# A minibinder against an ester cyclase from Ignavibacteria

## The starting design on its target

The starting design is a 77-residue minibinder that lies against an ester cyclase from unclassified Ignavibacteria, possibly a single domain of that protein. All structures and changes in binding described here come from computation, not experiment.

Target sequence: MSVQENLKIAKAFYDEFNNRNFANVQKLVDDNAELKLIPFNAKFTGKEGYLQLSQGWANAFPDGRCHVTNIAASEDGAVAEFAGRGTQTGTFMSPGGDIMPTGKRVDVPFCDVFKIKNGKIVSYNSYFDSATFMKQLGLIPEKV

Starting design: NDDDDDDDEFIDMAGLDPSWFWDVMILQVVADLSPKARKFLKKVKKSKDKDEKKRLLKEFYKWYKKFMKENEEKEKQ

Predicted structure:
């Protein structure tokens, strides 16, 4: 695929997420795509996996947004840098014990690496400082 | 064989209810801070059954709430 097409795909990934148009992002995701949150060692697969991932973020941070600062694309994919920003006003729901909204704000830099084949995202690896993220939310002790 | 395997380190979210998203994320981060949490993480990664994963995550979350409460009390001392 062309570099310009891959750039548009990476931009759409964030623009559509920010507008909560998850179905539009699912159209960009290969049925067998591997989607990973690297610092959390969590793997999601395909269009359904994208929905799990996007709903996980959006449910906790209803105002959450990816503030993209840079995208570089190639014929094989793209790399995006962004600030992930939001306030935890949603409950981390769990049948065994909800984590109530903290009201705390996160502002953490991310770097996402996309592999794109035939106009579809086939691999998505998200990198960020999970310790800082959790400290901003008060979900790990301050003195760690 | 009890050695860590990098190919098996990822927690597969397939089949888990989306409401468990944050329990998994918290477990991964807390596992670097506590040997008890690390043991939970190893069990979850080795589990092949989604119901077993859910049970382990429920046990972890009960421990985690106590862990955080105890650390909060220490920080006030």
């Amino acid at each position: 695929m062309s570099v310009q097409e891959n750039l548009k795909i990476a931009k759409a990934f964030y623009d559509e997420f920010n507008n909560r148009n998850f179905a539009n992002v699912q159209k960009l995701v290969d049925d067998n795509a591997e989607l990973k949150l690297i610092p959390f060692n969590a793997k999601f697969t395909g269009k359904e996996g994208y929905l799990q991932l996007s709903q996980g973020w959006a449910n906790a941070f209803p105002d959450g947004r990816c503030h993209v600062t840079n995208i570089a694309a190639s014929e094989d994919g793209a790399v995006a840098e962004f600030a992930g920003r939001g306030t935890q006003t949603g409950t981390f729901m769990s049948p065994g014990g909800d984590i109530m909204p903290t009201g705390k704000r996160v502002d953490v830099p991310f770097c996402d690496v996309f592999k794109i084949k035939n106009g579809k995202i086939v691999s998505y690896n998200s990198y960020f400082d999970s310790a800082t993220f959790m400290k901003q939310l008060g979900l790990i002790p301050e003195k760690v | 064989n009890d050695d860590d395997d990098d190919d098996d380190e990822f927690i597969d979210m397939a089949g888990l209810d989306p409401s468990w998203f944050w329990d998994v994320m918290i477990l991964q981060v807390v596992a670097d801070l506590s040997p008890k949490a690390r043991k939970f993480l190893k069990k979850v990664k080795k589990s092949k059954d989604k119901d077993e994963k859910k049970r382990l995550l429920k046990e972890f979350y009960k421990w985690y709430k106590k862990f955080m409460k105890e650390n909060e009390e220490k920080e006030k001392q």

The binder's N-terminal loop runs beside a target strand, with Ile11 and Met13 making backbone hydrogen bonds and Phe10 resting nearby. Binder helix 2 presents Phe21, Trp22 and Met25 to a largely hydrophobic surface, while helix 4 meets the target loops around Gly96 and Pro141. Each round makes substitutions in the parent, the best design so far, and is judged against it.

## Helices 2 and 4 and their surroundings

Round 1 combines Phe21Gly, Leu33Ala and Met68Glu, and the predicted verdict on binding is unfavorable. In the parent, Phe21 packs against target Leu37, Phe44, Leu53 and Gly56, while Leu33 and Met68 both meet target Ile140. The variant cannot be placed reliably, so its contacts are unknown. Each substitution gives up hydrophobic surface, and any could be responsible.

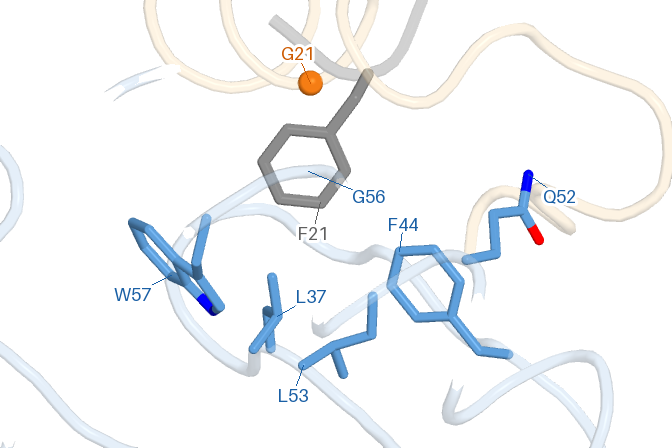
Phe21Gly beside target Leu37, Phe44, Leu53 and Gly56, with the old side chain gray, the new one orange and target residues blue. Only one of the repeated predictions is pictured each time, with dashes for its possible hydrogen bonds; the discussion ignores those that don't recur across predictions.

If we introduce Met13Phe and Phe21Met in round 2, the prediction is steady binding, and the parent stays. Phe13 keeps the backbone hydrogen bonds to target Lys43 and Gln52. Met21 exchanges target Leu53 for Trp57, suggesting that a long, flexible nonpolar chain can stand in for the ring.

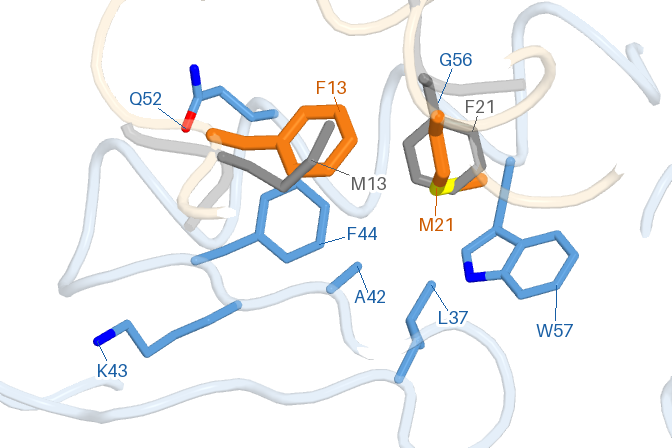
Phe21Met and Met13Phe near target Leu37, Lys43, Phe44 and Trp57.

For Tyr64Phe and Lys65Arg in round 3, the computed result is poorer binding. Tyr64 hydrogen-bonds to the backbone of target Leu139, which phenylalanine, lacking the hydroxyl, cannot do. Arg65 only grazes target Gly96 and Gly97, where lysine had no lasting contact. The lost bond is the likelier cause.

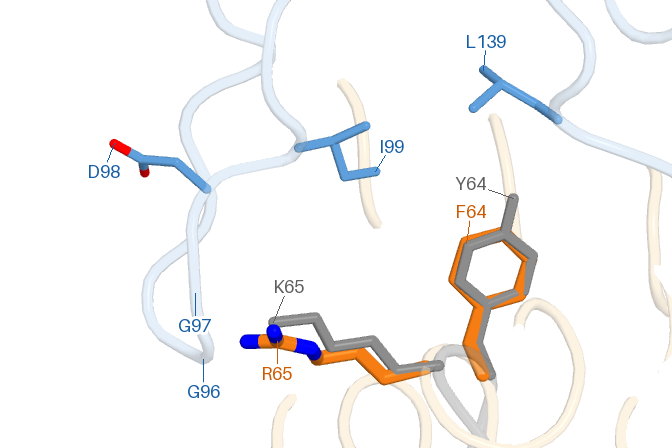
Tyr64Phe and Lys65Arg with target Gly96, Gly97, Ile99 and Leu139.

With Asp23Pro and Leu33Ile installed in round 4, the design is expected to be an equivalent binder and is not kept. Pro23 still rests on target Ser94 but loses the hydrogen bond to it, which thus seems dispensable here. Ile33 covers target Ile140 and Val144 as leucine did.

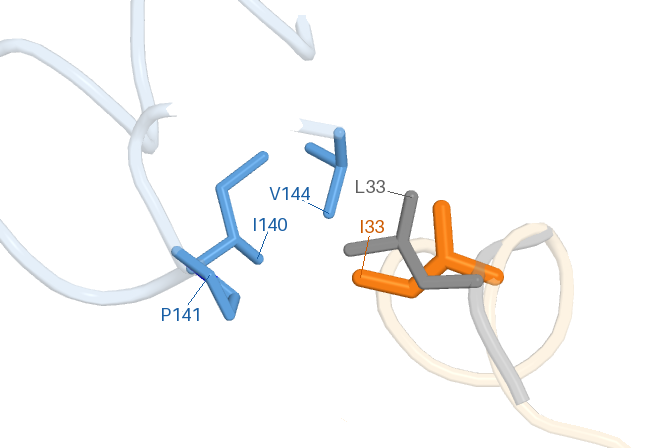
Leu33Ile beside target Ile140, Pro141 and Val144.

Consider Ser19Ile and Val29Ile in round 5. Predicted affinity is neither raised nor lowered, so the parent stands. Ile19 extends serine's contact with target Met93 to Ser94 and Pro95. Ile29 retains target Phe40 and Met134 but trades Ile140 for Ser130. The added nonpolar bulk brings no evident benefit.

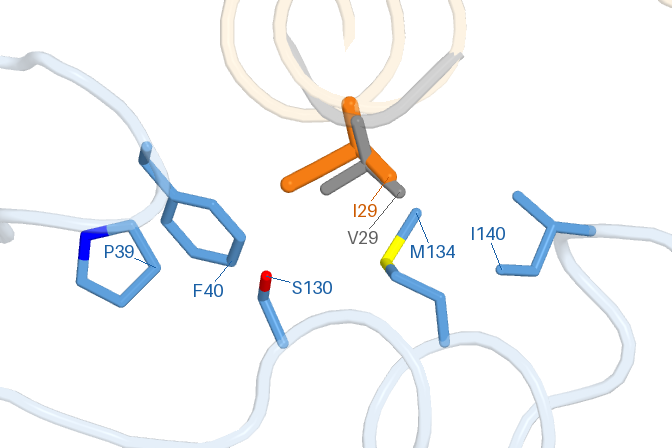
Val29Ile among target Phe40, Ser130, Met134 and Ile140.

Looking at Lys58Thr and Asn71Val in round 6, the modelled verdict is neutral, and neither is retained. The shorter Thr58 scarcely reaches target Gly96, while Val71 takes over asparagine's packing on target Pro141. Binder Glu75 also loses its hydrogen bond to the backbone of target Glu142. These peripheral contacts appear to carry little weight.

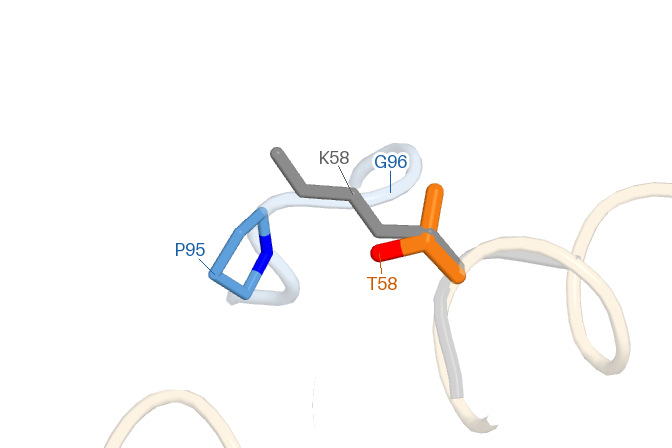
Lys58Thr next to target Pro95 and Gly96.

When round 7 introduces Ile26Phe and Phe67Leu, we see looser predicted binding. Ile26 touches target Met134, and the larger Phe26 adds Phe92, Ile99 and Leu139, but binder Val29 loses target Ile140. Leu67 remains on target Pro141. Crowding at position 26 or the missing ring at 67 could explain the decline, which shows that more contacts need not mean a better fit.

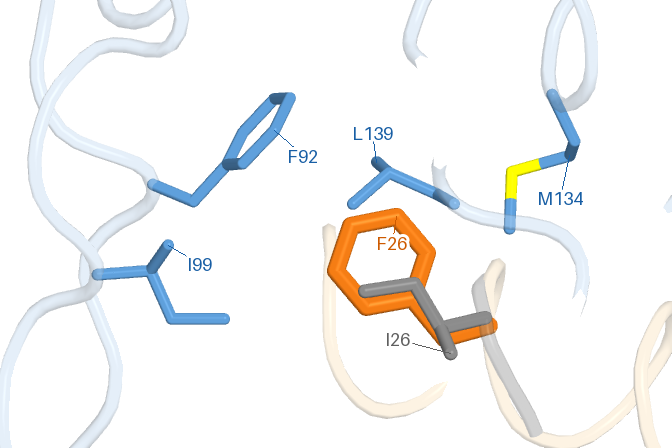
Ile26Phe with target Phe92, Ile99, Met134 and Leu139.

## The N-terminal loop and the hydrophobic face

Round 8 pairs Phe10Asn with Met25Trp, and the computed result is much poorer binding. The parent's Phe10 lies across target Lys36, Ile38 and Asn41 to Lys43, and Met25 fits against target Leu37, Phe40 and Ala42. No dependable binding mode emerges for the variant. Asparagine offers little nonpolar surface and tryptophan may be too bulky, but the two effects cannot be separated.

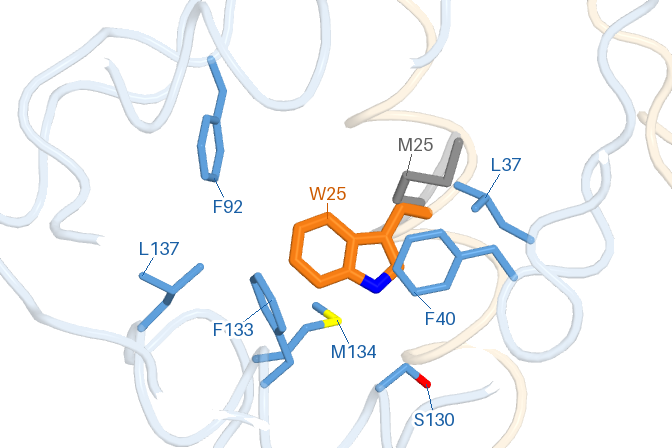
Met25Trp near target Leu37, Phe40, Phe133 and Met134.

With Phe10Tyr and Phe21Ser in place, round 9 yields a predicted inferior binder. Tyr10 keeps the ring's contacts except with target Lys43. Ser21 merely brushes target Phe44, and binder Met25 shifts from target Leu37 and Ala42 toward Phe133 and Met134. That shift also occurred harmlessly in round 2, so the vacated hydrophobic site at position 21 is the more plausible cause.

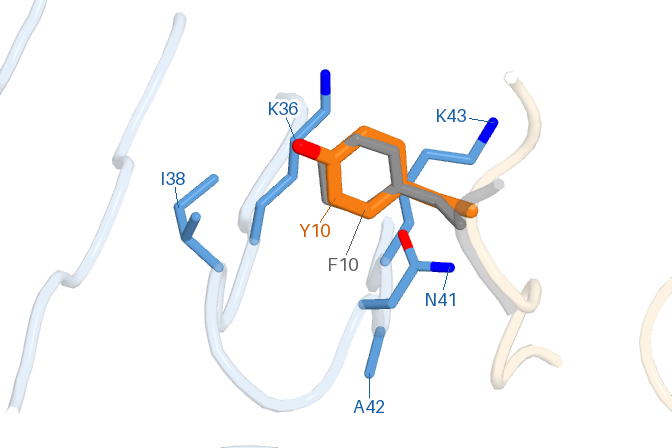
Phe10Tyr against target Lys36, Ile38, Asn41, Ala42 and Lys43.

Round 10 brings Phe10Ile, Tyr61Gln and Tyr64Asn, and computed affinity is lowered. Ile10 no longer reaches target Ile38. Gln61 retains target Ile99 and moves its hydrogen bond from the backbone of target Asp98 to Gly97, but loses the ring's packing on Gly96 and Gly97. Asn64 falls out of steady contact, so the bond to target Leu139 disappears as in round 3. Any of these losses may contribute.

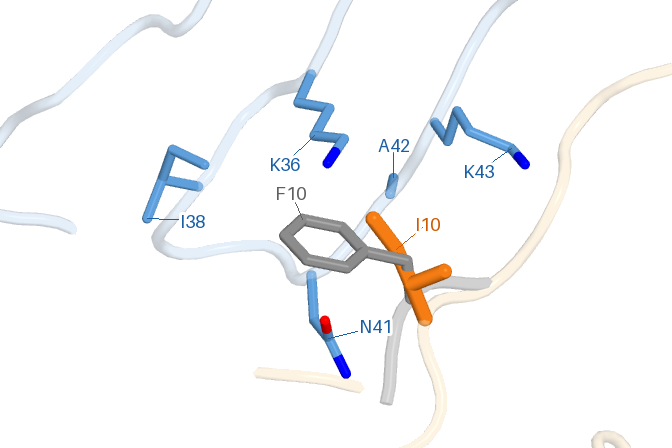
Phe10Ile alongside target Lys36, Ile38, Asn41 and Lys43.

Looking at Glu9Gln and Phe21Leu in round 11, the predicted verdict is neutral, leaving the parent in place. Position 9 goes from a glancing contact to a hydrogen bond between its backbone and target Asn41. Leu21 keeps target Leu37 and Gly56 but relinquishes Phe44 and Leu53. A smaller hydrophobic residue seems adequate here, although the new bond may mask a cost.

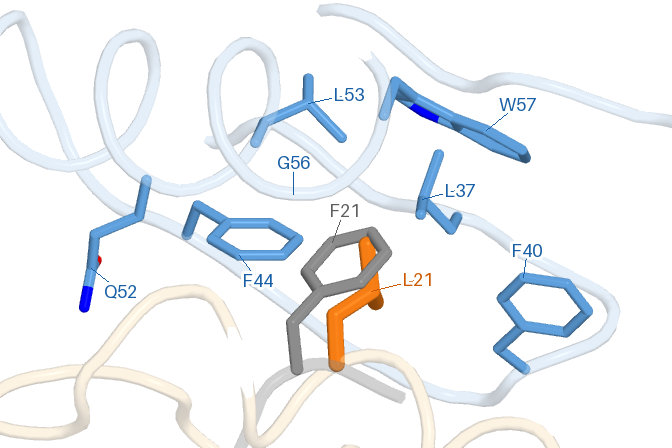
Phe21Leu with target Leu37, Phe44, Leu53 and Gly56.

If we introduce Ser19Pro, Met25Arg and Leu33Thr in round 12, far looser binding is expected. The complex cannot be modelled with confidence. Arginine would bring a charge to the nonpolar site by target Leu37 and Phe40, threonine would offer less to target Ile140 and Val144, and proline would constrain the loop beside target Met93. Together with round 8, this casts suspicion on replacing Met25 without proving the case.

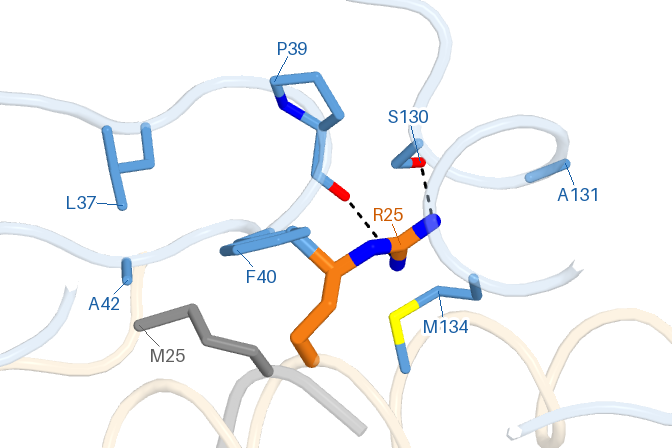
Met25Arg near target Leu37, Phe40, Ala42 and Met134.

## The central helix and its flanking loops

For Ser19Glu and Phe67Trp in round 13, the computed result is improved binding, and this design becomes the parent. Glu19 keeps target Met93 and adds Pro95, while Trp67 replaces phenylalanine on target Pro141. Prolines pack well against aromatic faces, so the broader indole may help. Ile19 also reached Pro95 without a gain, though neither substitution here is tested alone.

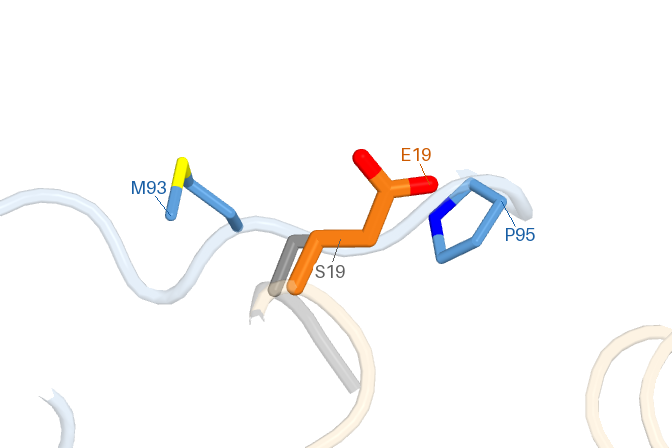
Ser19Glu beside target Met93 and Pro95.

With Val29Glu and Glu75Leu installed in round 14, the model gives an equivalent binder, which is set aside. Glu29 leaves target Phe40 but keeps Met134 and Ile140, and hydrogen-bonds to Ser130 and the backbone of Ala131. These polar partners probably offset the cost of bringing in a charge. Leu75 trades the bond to target Glu142 for packing on Lys143.

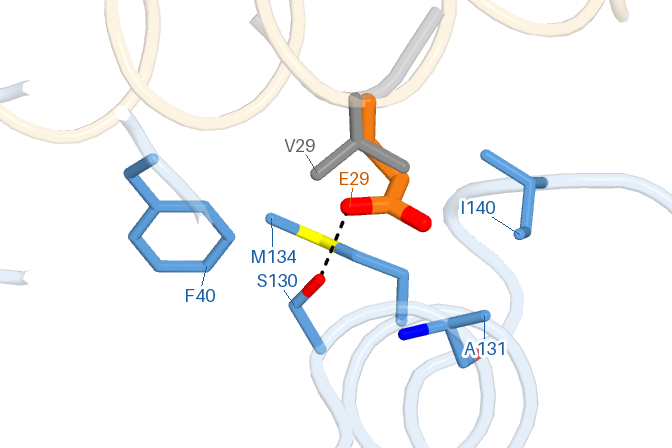
Val29Glu with target Phe40, Ser130, Ala131, Met134 and Ile140.

Consider Trp22Phe and Tyr61Leu in round 15. Relative to the parent, predicted affinity is lowered. Phe22 still packs among target Trp57, Ala60, Phe61, Phe92 and Phe133, but lacks the indole nitrogen that bonds to the backbone of target Gly56. Leu61 only skims target Ser94 and Ile99, whereas tyrosine lay on Gly96, Gly97 and Ile99. Either loss could matter.

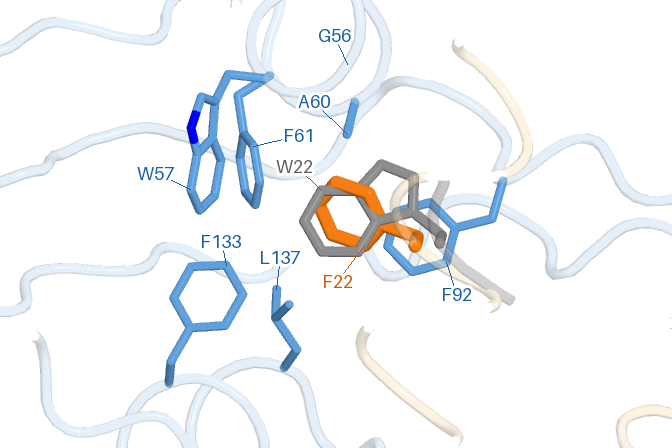
Trp22Phe among target Gly56, Trp57, Ala60, Phe61, Phe92 and Phe133.

Looking at Trp20Gly and Gln28Ala in round 16, the predicted verdict is strongly favorable, and both pass into the parent. Gly20 retains only a faint touch on target Pro95, where tryptophan packed, and Ala28 keeps target Phe40 but leaves Asn41. Binder Pro18 now meets target Met93, and Val29 meets target Ser130. The contacts alone do not explain so large a gain. Removing bulk may let the binder settle, and alanine favors a helix.

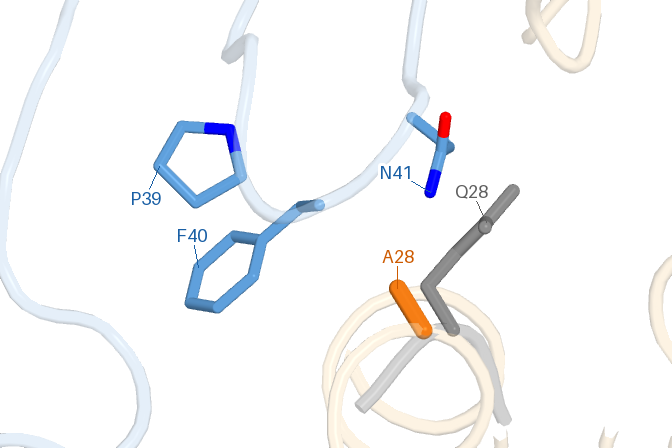
Gln28Ala next to target Pro39, Phe40 and Asn41.

Round 17 introduces Ile11Val, Asp17Gly and Lys50Pro, and tighter binding is predicted, so all are carried forward. Val11 preserves the backbone pairing with target Asn41 and Lys43. Where Asp17 packed on target Gln52, Gly17 hydrogen-bonds to it through its backbone, perhaps helped by glycine's conformational freedom. Position 50 stays clear of the target, and binder Phe21 recovers a contact with target Leu37 lost in the previous round. No single substitution can take the credit.

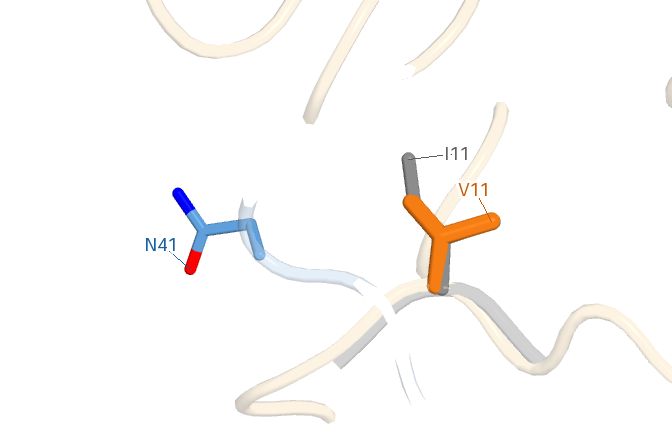
Ile11Val beside target Asn41.

For Phe21Leu and Leu41Ile in round 18, the computed result is poorer binding, and the parent is retained. Phe21 now spans target Leu37, Phe44, Leu53, Gly56 and Trp57, of which leucine keeps only Gly56. Binder Ile41 packs on target Asn41, which leucine hardly reached. Leu21 was tolerated in round 11, where it still held target Leu37, so its effect may depend on the surrounding sequence or on the accompanying substitution.

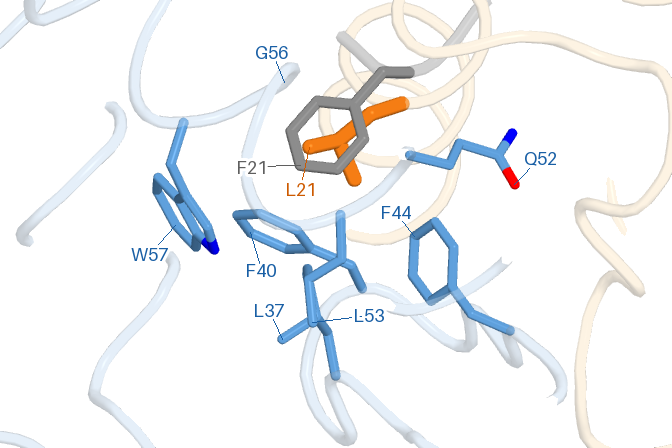
Phe21Leu near target Leu37, Phe44, Leu53, Gly56 and Trp57.

## What the target asks of a binder

The best design is that of round 17, carrying Ile11Val, Asp17Gly, Ser19Glu, Trp20Gly, Gln28Ala, Lys50Pro and Phe67Trp. It is predicted to bind far better than the start, and its interface is modelled with confidence.

Final design: NDDDDDDDEFVDMAGLGPEGFWDVMILAVVADLSPKARKFLKKVKKSKDPDEKKRLLKEFYKWYKKWMKENEEKEKQ

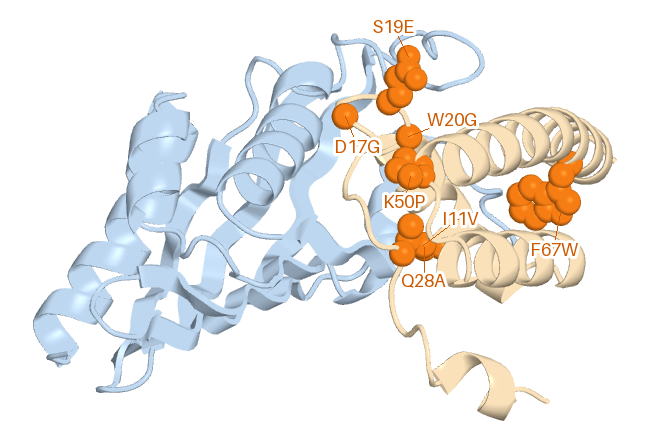
The whole final complex, with the target pale blue, the binder pale orange and the side chains that differ from the start as orange spheres.

Because substitutions came in groups, the preferences at individual positions are inferences. The predictions favor a hydrophobic center made of binder Phe21, Trp22 and Met25. Position 21 needs a sizeable nonpolar side chain, most reliably phenylalanine, and Trp22 supplies both aromatic packing and a bond to target Gly56. On one flank, the models favor Phe10 and backbone pairing of binder residues 11 and 13 with the target strand. On the other, they favor Tyr61 against target Ile99, the Tyr64 hydroxyl on target Leu139, an aromatic residue at 67 on target Pro141, and aliphatic chains at 33 and 68 against target Ile140.

Around this center, the predictions favor economy, with glycine at binder positions 17 and 20 and alanine at 28, while positions 29, 58, 71 and 75 tolerate change. They argue against tiny or polar residues at 21, bulk or charge at 25, a large ring at 26, and removing the aromatic side chains at 10, 61 and 64.